Side-chain substitutions in a minibinder against a bacterial four helix bundle protein

The site on this bacterial four helix bundle protein poses a mixed chemical problem. Aromatic and aliphatic side chains lie among charged ones, mostly glutamates, so a binder has to cover nonpolar surface without burying charges that lack partners.

Target sequence: MLLVKRIYELTRSFPEEERFGLTSQIRRSAVSVPSNIAEGWGRGSSKNFSQFLFIARGSLFELETQIYIAKELDFLSDTKELELLISEIGKILNAIISRFKDK

The starting design is a 94-residue minibinder that meets the site with two helices and the loop between them.

Starting sequence: SGEAKAIAKATKRAKRIGRILVKFIRKQAKEAKKAMKDGSELSDDDLKQILAYGVDRFKKYLKSDVGTSVLSKKKQQKYIKKYSKQIDAIAAEV

Modelled complex:
Amino acid sequence: MLLVKRIYELTRSFPEEERFGLTSQIRRSAVSVPSNIAEGWGRGSSKNFSQFLFIARGSLFELETQIYIAKELDFLSDTKELELLISEIGKILNAIISRFKDK
Amino acid sequence: SGEAKAIAKATKRAKRIGRILVKFIRKQAKEAKKAMKDGSELSDDDLKQILAYGVDRFKKYLKSDVGTSVLSKKKQQKYIKKYSKQIDAIAAEV
């Protein structure tokens, strides 16, 4: 949840014309990561859990890309903290996905 | 002046977004190749699926952002095709 909180805080200052563009998309991607993990936990099968973890991993990659777009458009100046958070979450997701992909 | 400024801004944005999307697909493709080579916890098929998912989402983002810009339909398609083609070519190397 630290990632989602940080994204919400940083995007508050984005230009108003992005409210339904990049701002909404970056927040949706950030929320999608924990939401898909929680959805997988609720489904009760390892196949469904693995599928939702895979979706969460993709949402995390999309989030990273959107952060770099925001930096290039001068909406963010320093993305190092976010990059580190995203990298750590990605390593955790990959490890969990691997455990649920065995026979 | 206002309209010309908006078109110039939209052109610059299309190019910047396109270049960033290409850069990040290249980064993800490189990471997938390294993971396949080094013996990742994810299978080769899983790594390819993650890359394909990223390709699909990037192409959709590109189409949505450029396709709703103030650029003419012809220019929108020019940039969407240009960067989608580069993204597909990079992913195909994996």

All structures and binding outcomes described here come from computation, not measurement.

1. Q49->H/I50->F/Y53->I, all in helix 2, scores below the starting design, which remains the running best. Binder Q49 and I50 originally rest against target F54, and Y53 against target G58. The candidate cannot be placed reliably on the target, so the loss is not traceable to any one substitution.

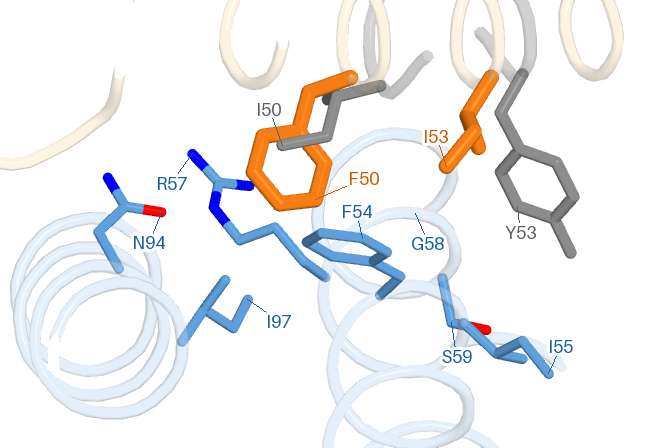
I50->F and Y53->I near target F54, R57 and G58, with old side chains gray, new ones orange and target residues blue. These views use one predicted model apiece and draw its polar contacts as dashes; the text goes by what most predictions agree on, which may be fewer bonds.

2. F58->W, in helix 2, is disfavored by the calculation. The phenylalanine lies against target F61 and T65, whereas the tryptophan candidate has no dependable bound model. The larger indole may not fit that space.

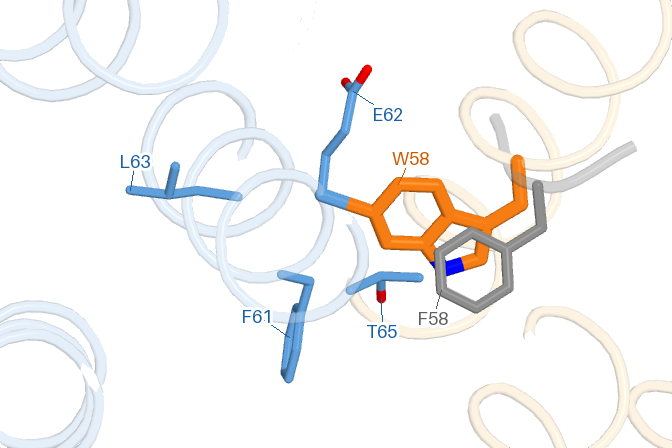
F58->W beside target F61, E62 and T65.

3. Q49->M is predicted to be harmless but brings no gain, and is not kept. Methionine meets target F54 as glutamine does, which suggests that this contact does not need the amide. Elsewhere, binder E41 stops packing against target S98.

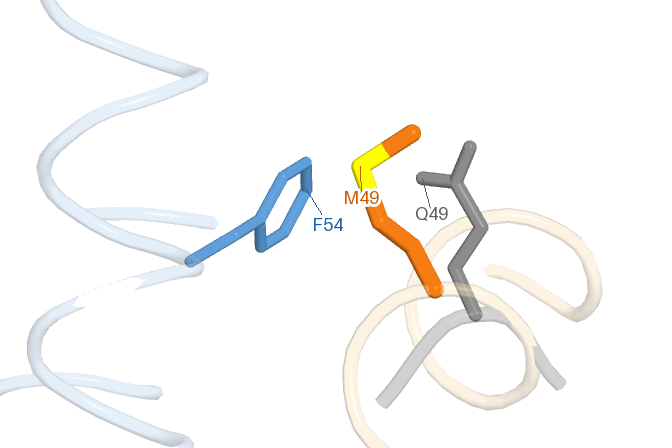
Q49->M beside target F54.

4. L21->F/L42->R/Q49->K gives a large predicted loss. In the running best, L21 of helix 1 grazes target T65 and I69, loop residue L42 contacts target I97, and Q49 contacts target F54. Added bulk or charge could disturb these largely nonpolar contacts, but the candidate's placement is too uncertain to tell.

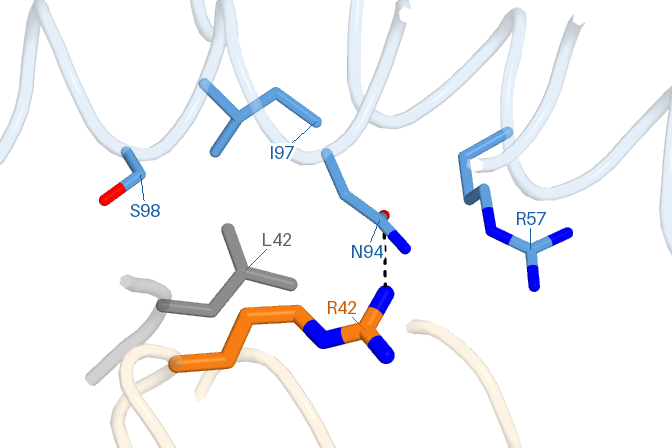
L42->R near target N94, I97 and S98.

5. Predicted affinity falls sharply with R16->G/F24->L/Y61->D. In helix 1, R16 originally forms a salt bridge and a backbone hydrogen bond with target E72, and F24 covers target E64, T65 and Y68. In helix 2, Y61 meets target L22, Q25 and I69. No trustworthy complex emerges, plausibly because a charge pair and two aromatic rings go at once.

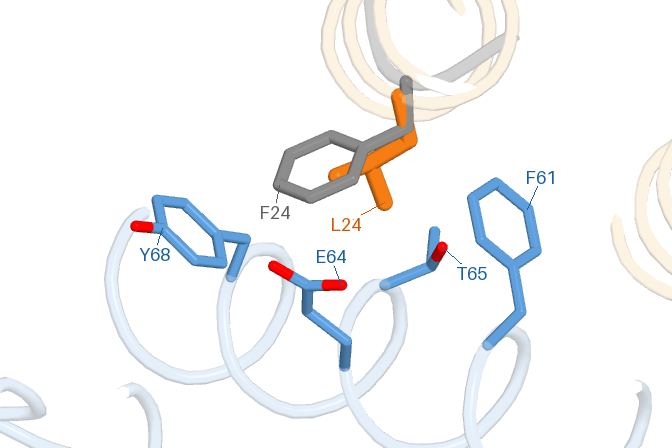
F24->L near target E64, T65 and Y68, with the candidate laid onto the earlier design's pose.

6. D46->E, in helix 2, scores level with the running best and is not adopted. The aspartate only brushes target F54 and K101. The longer glutamate settles against target F54, with no evident benefit.

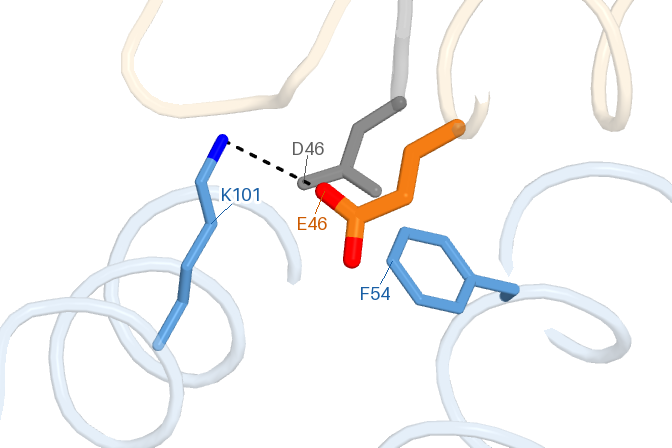
D46->E with target F54 and K101.

7. D46->E/G54->K/S64->F, all in helix 2, is a predicted gain and becomes the running best. Binder K54 reaches target F61, where glycine has no steady contact, and F64 covers target G21 and Q25, where serine only skims Q25. Binder E46 just grazes target K101. The binder also shifts, bringing its I20 against target L73, its L21 against target I69 and its K23 into a salt bridge with target E72, while binder Q28, E41 and L42 lose contacts. Since D46->E alone is neutral, the gain probably involves the larger side chains at 54 or 64, whose effects are not separated.

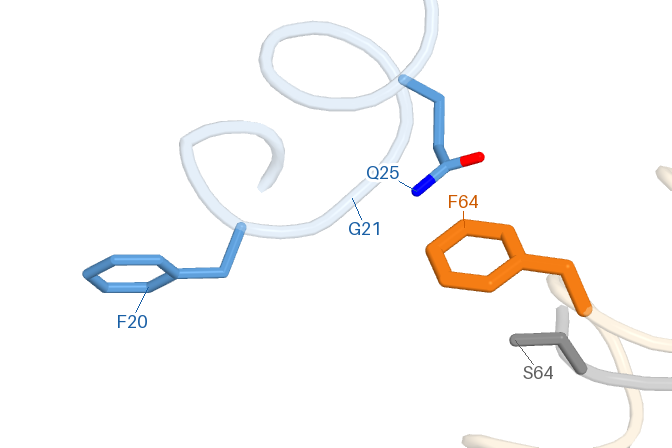
S64->F beside target F20, G21 and Q25.

8. R16->H is predicted to be harmful. Both residues contact target L73, but only arginine hydrogen-bonds to the backbone of target E72. Histidine is probably too short to reach it.

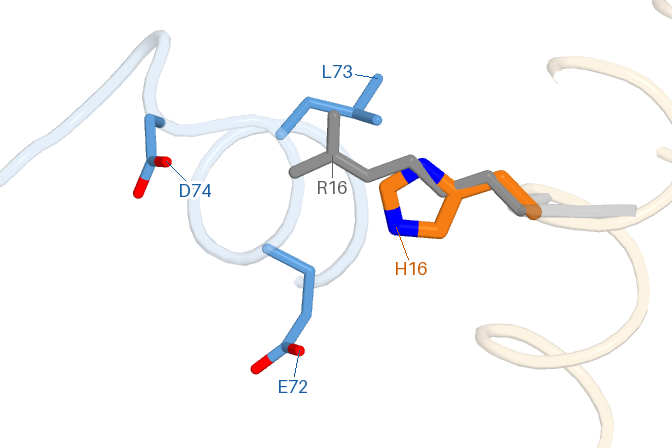
R16->H near target E72, L73 and D74.

9. I17->L/I20->M/F64->V scores far below the running best. There, I17 of helix 1 lightly touches target I69 and L73, I20 nests among target Y68, I69, E72 and L73, and F64 covers target G21 and Q25. The candidate has no reliable placement. All three replacements are hydrophobic, so shape and size appear to matter at one or more of these positions.

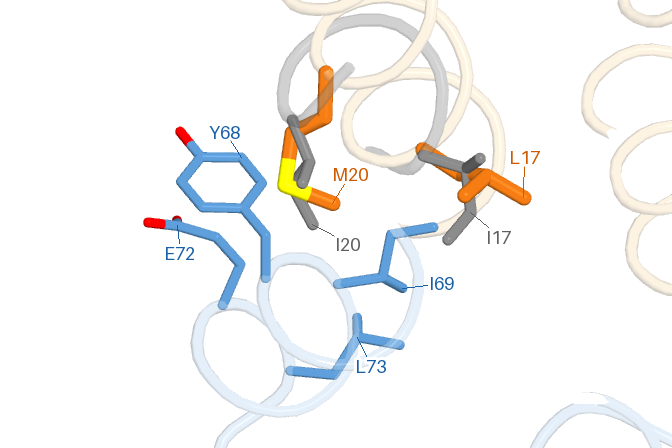
I20->M and I17->L near target Y68, I69, E72 and L73.

10. The calculation strongly disfavors K9->R/K23->Y/F24->W, all in helix 1. Binder K9 and K23 form salt bridges with target E17 and E72 respectively, and neither replacement holds a steady contact. W24 keeps the contacts of F24 and adds a hydrogen bond to target T65, but binder I20 and Y53 lose packing. The lost charge pairs and packing seem to outweigh the new bond.

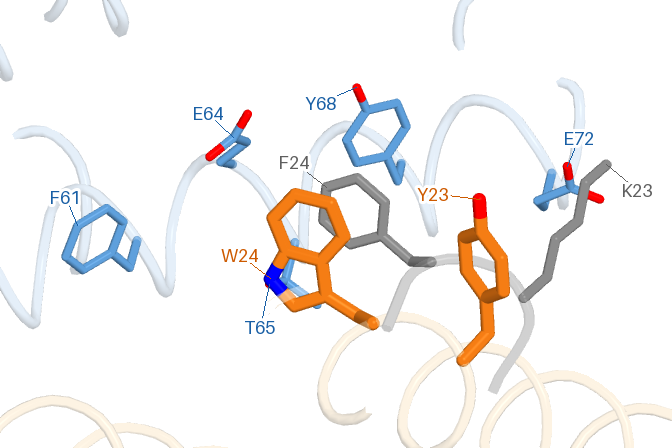
F24->W and K23->Y near target E64, T65, Y68 and E72.

11. With Y53->E, in helix 2, predicted affinity rises sharply, and the candidate becomes the running best. The tyrosine lies against target F61. Glutamate keeps that contact, adds one with target F54 and forms a salt bridge with target R57. The likely advantage is that its methylene groups meet the aromatic rings while its carboxylate pairs with the neighboring positive charge.

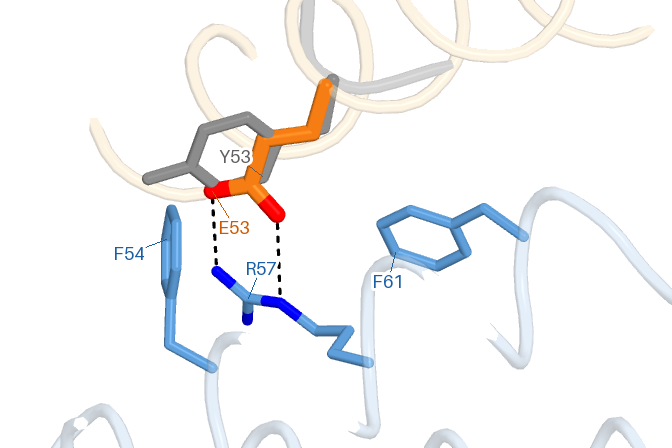
Y53->E with target F54, R57 and F61.

12. R13->A, in helix 1, produces a large predicted loss. Arginine forms a salt bridge with target E18, while alanine makes no steady contact. The bridge from binder K9 to target E17 also disappears, as does some packing by binder E53 and R57. R13 may therefore help to seat the wider interface.

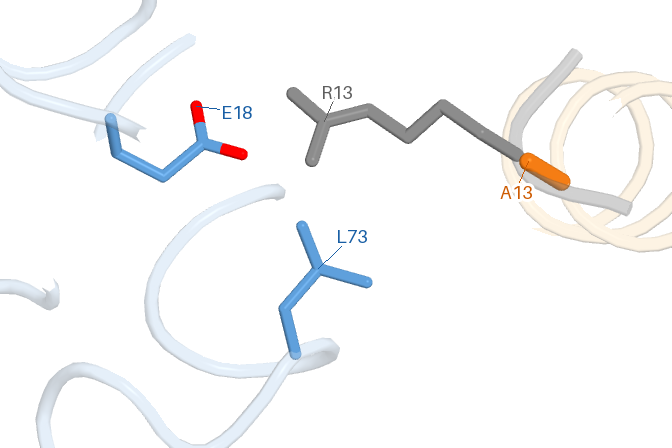
R13->A near target E18 and L73.

13. I50->Y/K54->L/F58->Y is predicted to be very harmful. In the running best, I50 sits against target R57 and F61, K54 lies along target F61 and pairs with target E64, and F58 contacts target T65. Leucine cannot form that salt bridge, and the tyrosines may crowd this face of helix 2, although no dependable bound model confirms either explanation.

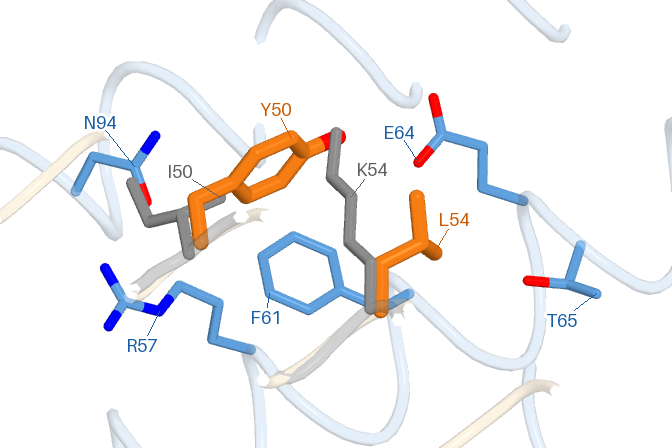
I50->Y and K54->L near target R57, F61 and E64, with the candidate laid onto the earlier design's pose.

14. R57->G, in binder helix 2, leaves predicted affinity about unchanged and is not kept. The arginine contacts target G58, F61 and E62, hydrogen-bonding to the G58 backbone and pairing with E62. Glycine hardly reaches target E62, and binder K60 ends up near the like charge of target R28. The contacts do not explain why this costs so little.

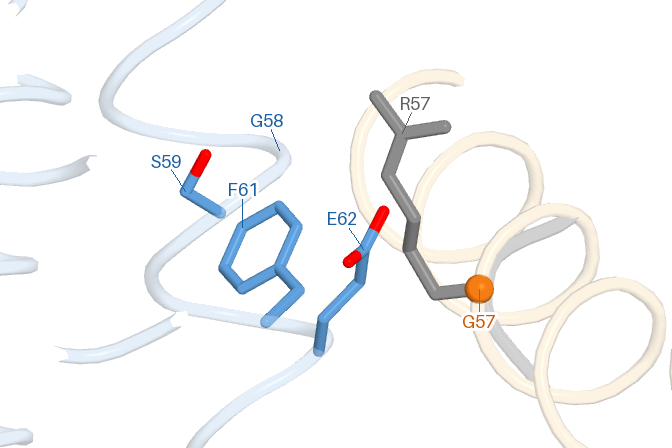
Binder R57->G near target G58, F61 and E62.

15. K23->L scores far below the running best. Leucine cannot replace the lysine's salt bridge with target E72, and the candidate's position on the target becomes uncertain. As the substitution is made alone, it suggests that this charge pair matters.

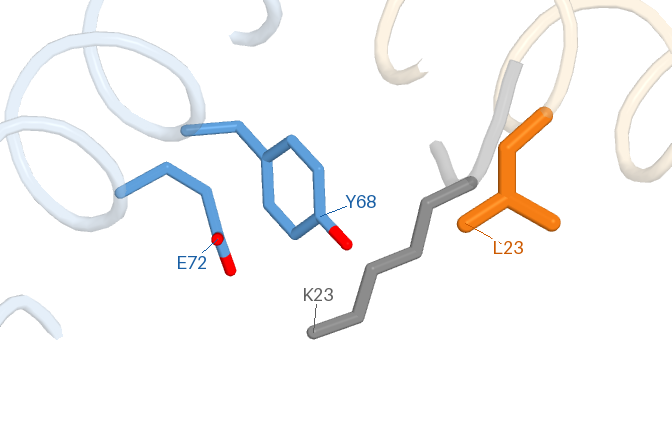
K23->L beside target Y68 and E72.

16. I20->Y/L42->N/K54->R is strongly disfavored by the calculation. Of the target residues around binder I20, tyrosine retains only Y68, and N42 gives up the leucine's contact with target N94. Binder position 54 moves from target F61 and E64 to target G58 and a salt bridge with E62. The binder shifts and loses other contacts, including its K23 bridge to target E72, perhaps because the bulkier residues do not fit the earlier arrangement.

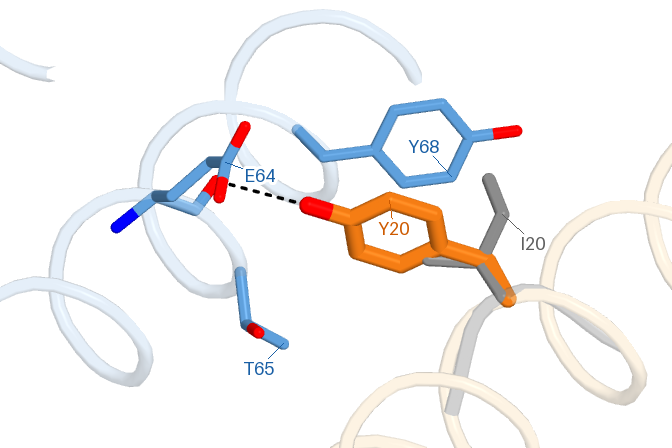
I20->Y near target E64, T65 and Y68, with the old binder laid onto the new pose.

17. Predicted affinity falls with K23->I/Q49->I/Y61->I. Binder I23 loses the bridge to target E72 and only skims target Y68, while position 49, previously without a steady contact, grazes target K101. Binder Y61 spans target L22, Q25, Q66 and I69, whereas I61 meets target E62, T65 and Q66. Binder K54 also loses its bridge to target E64. Both the missing charge pairs and the altered packing could contribute.

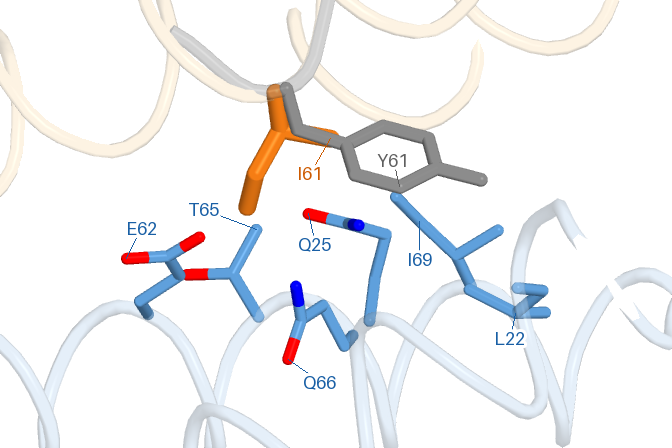
Y61->I among target L22, Q25, E62, T65, Q66 and I69.

18. R13->K/R16->K/K54->Q is a large predicted loss. The lysines preserve the bridge to target E18 and the hydrogen bond to the target E72 backbone, and K16 adds a salt bridge there. Binder Q54, however, leaves target F61 and E64 and only brushes G58 and S59. The binder shifts, with helix 1 gaining contacts to target F61 but losing some to E17, I69 and L73. Removing K54 is a plausible cause, though it is not tested alone.

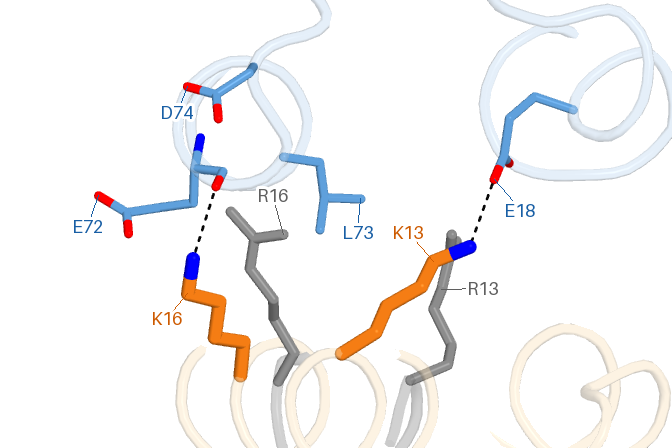
R16->K and R13->K near target E18, E72 and L73.

The best design overall is candidate 11, which carries D46->E/Y53->E/G54->K/S64->F. It scores far above the starting design, and its interface is predicted with confidence.

Final sequence: SGEAKAIAKATKRAKRIGRILVKFIRKQAKEAKKAMKDGSELSDDELKQILAEKVDRFKKYLKFDVGTSVLSKKKQQKYIKKYSKQIDAIAAEV

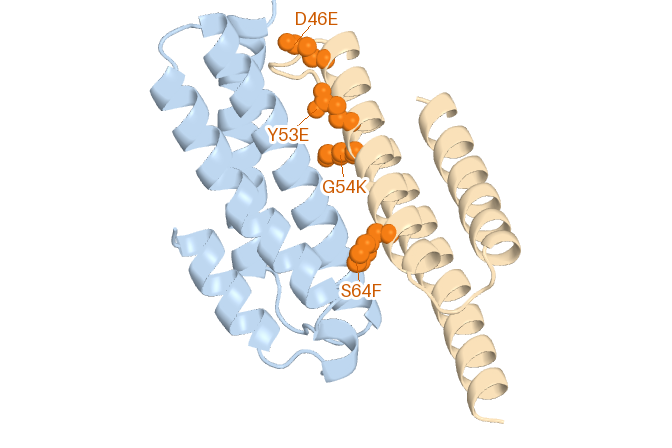
The final complex, with the target pale blue, the binder pale orange and the side chains that differ from the start as orange spheres.

The predictions favor a binder that surrounds nonpolar packing with matched charges. Single substitutions give the clearest support to arginine at 13 for target E18, arginine at 16 for the backbone of target E72, lysine at 23 for its carboxylate, and glutamate at 53 for target R57. They also favor phenylalanine over tryptophan at 58, against target T65.

Combined substitutions point less firmly to isoleucine at 20 and phenylalanine at 24 around target Y68, isoleucine at 50 and lysine at 54 around target F61, and tyrosine at 61 and phenylalanine at 64 around target Q25. Binder positions 46, 49 and 57 tolerate the single substitutions tried. The predictions argue against shortening or neutralizing the basic residues at 13, 16 and 23, enlarging the packed residues at 20, 24, 50 and 58, and trading the rings at 24, 61 and 64 for smaller side chains.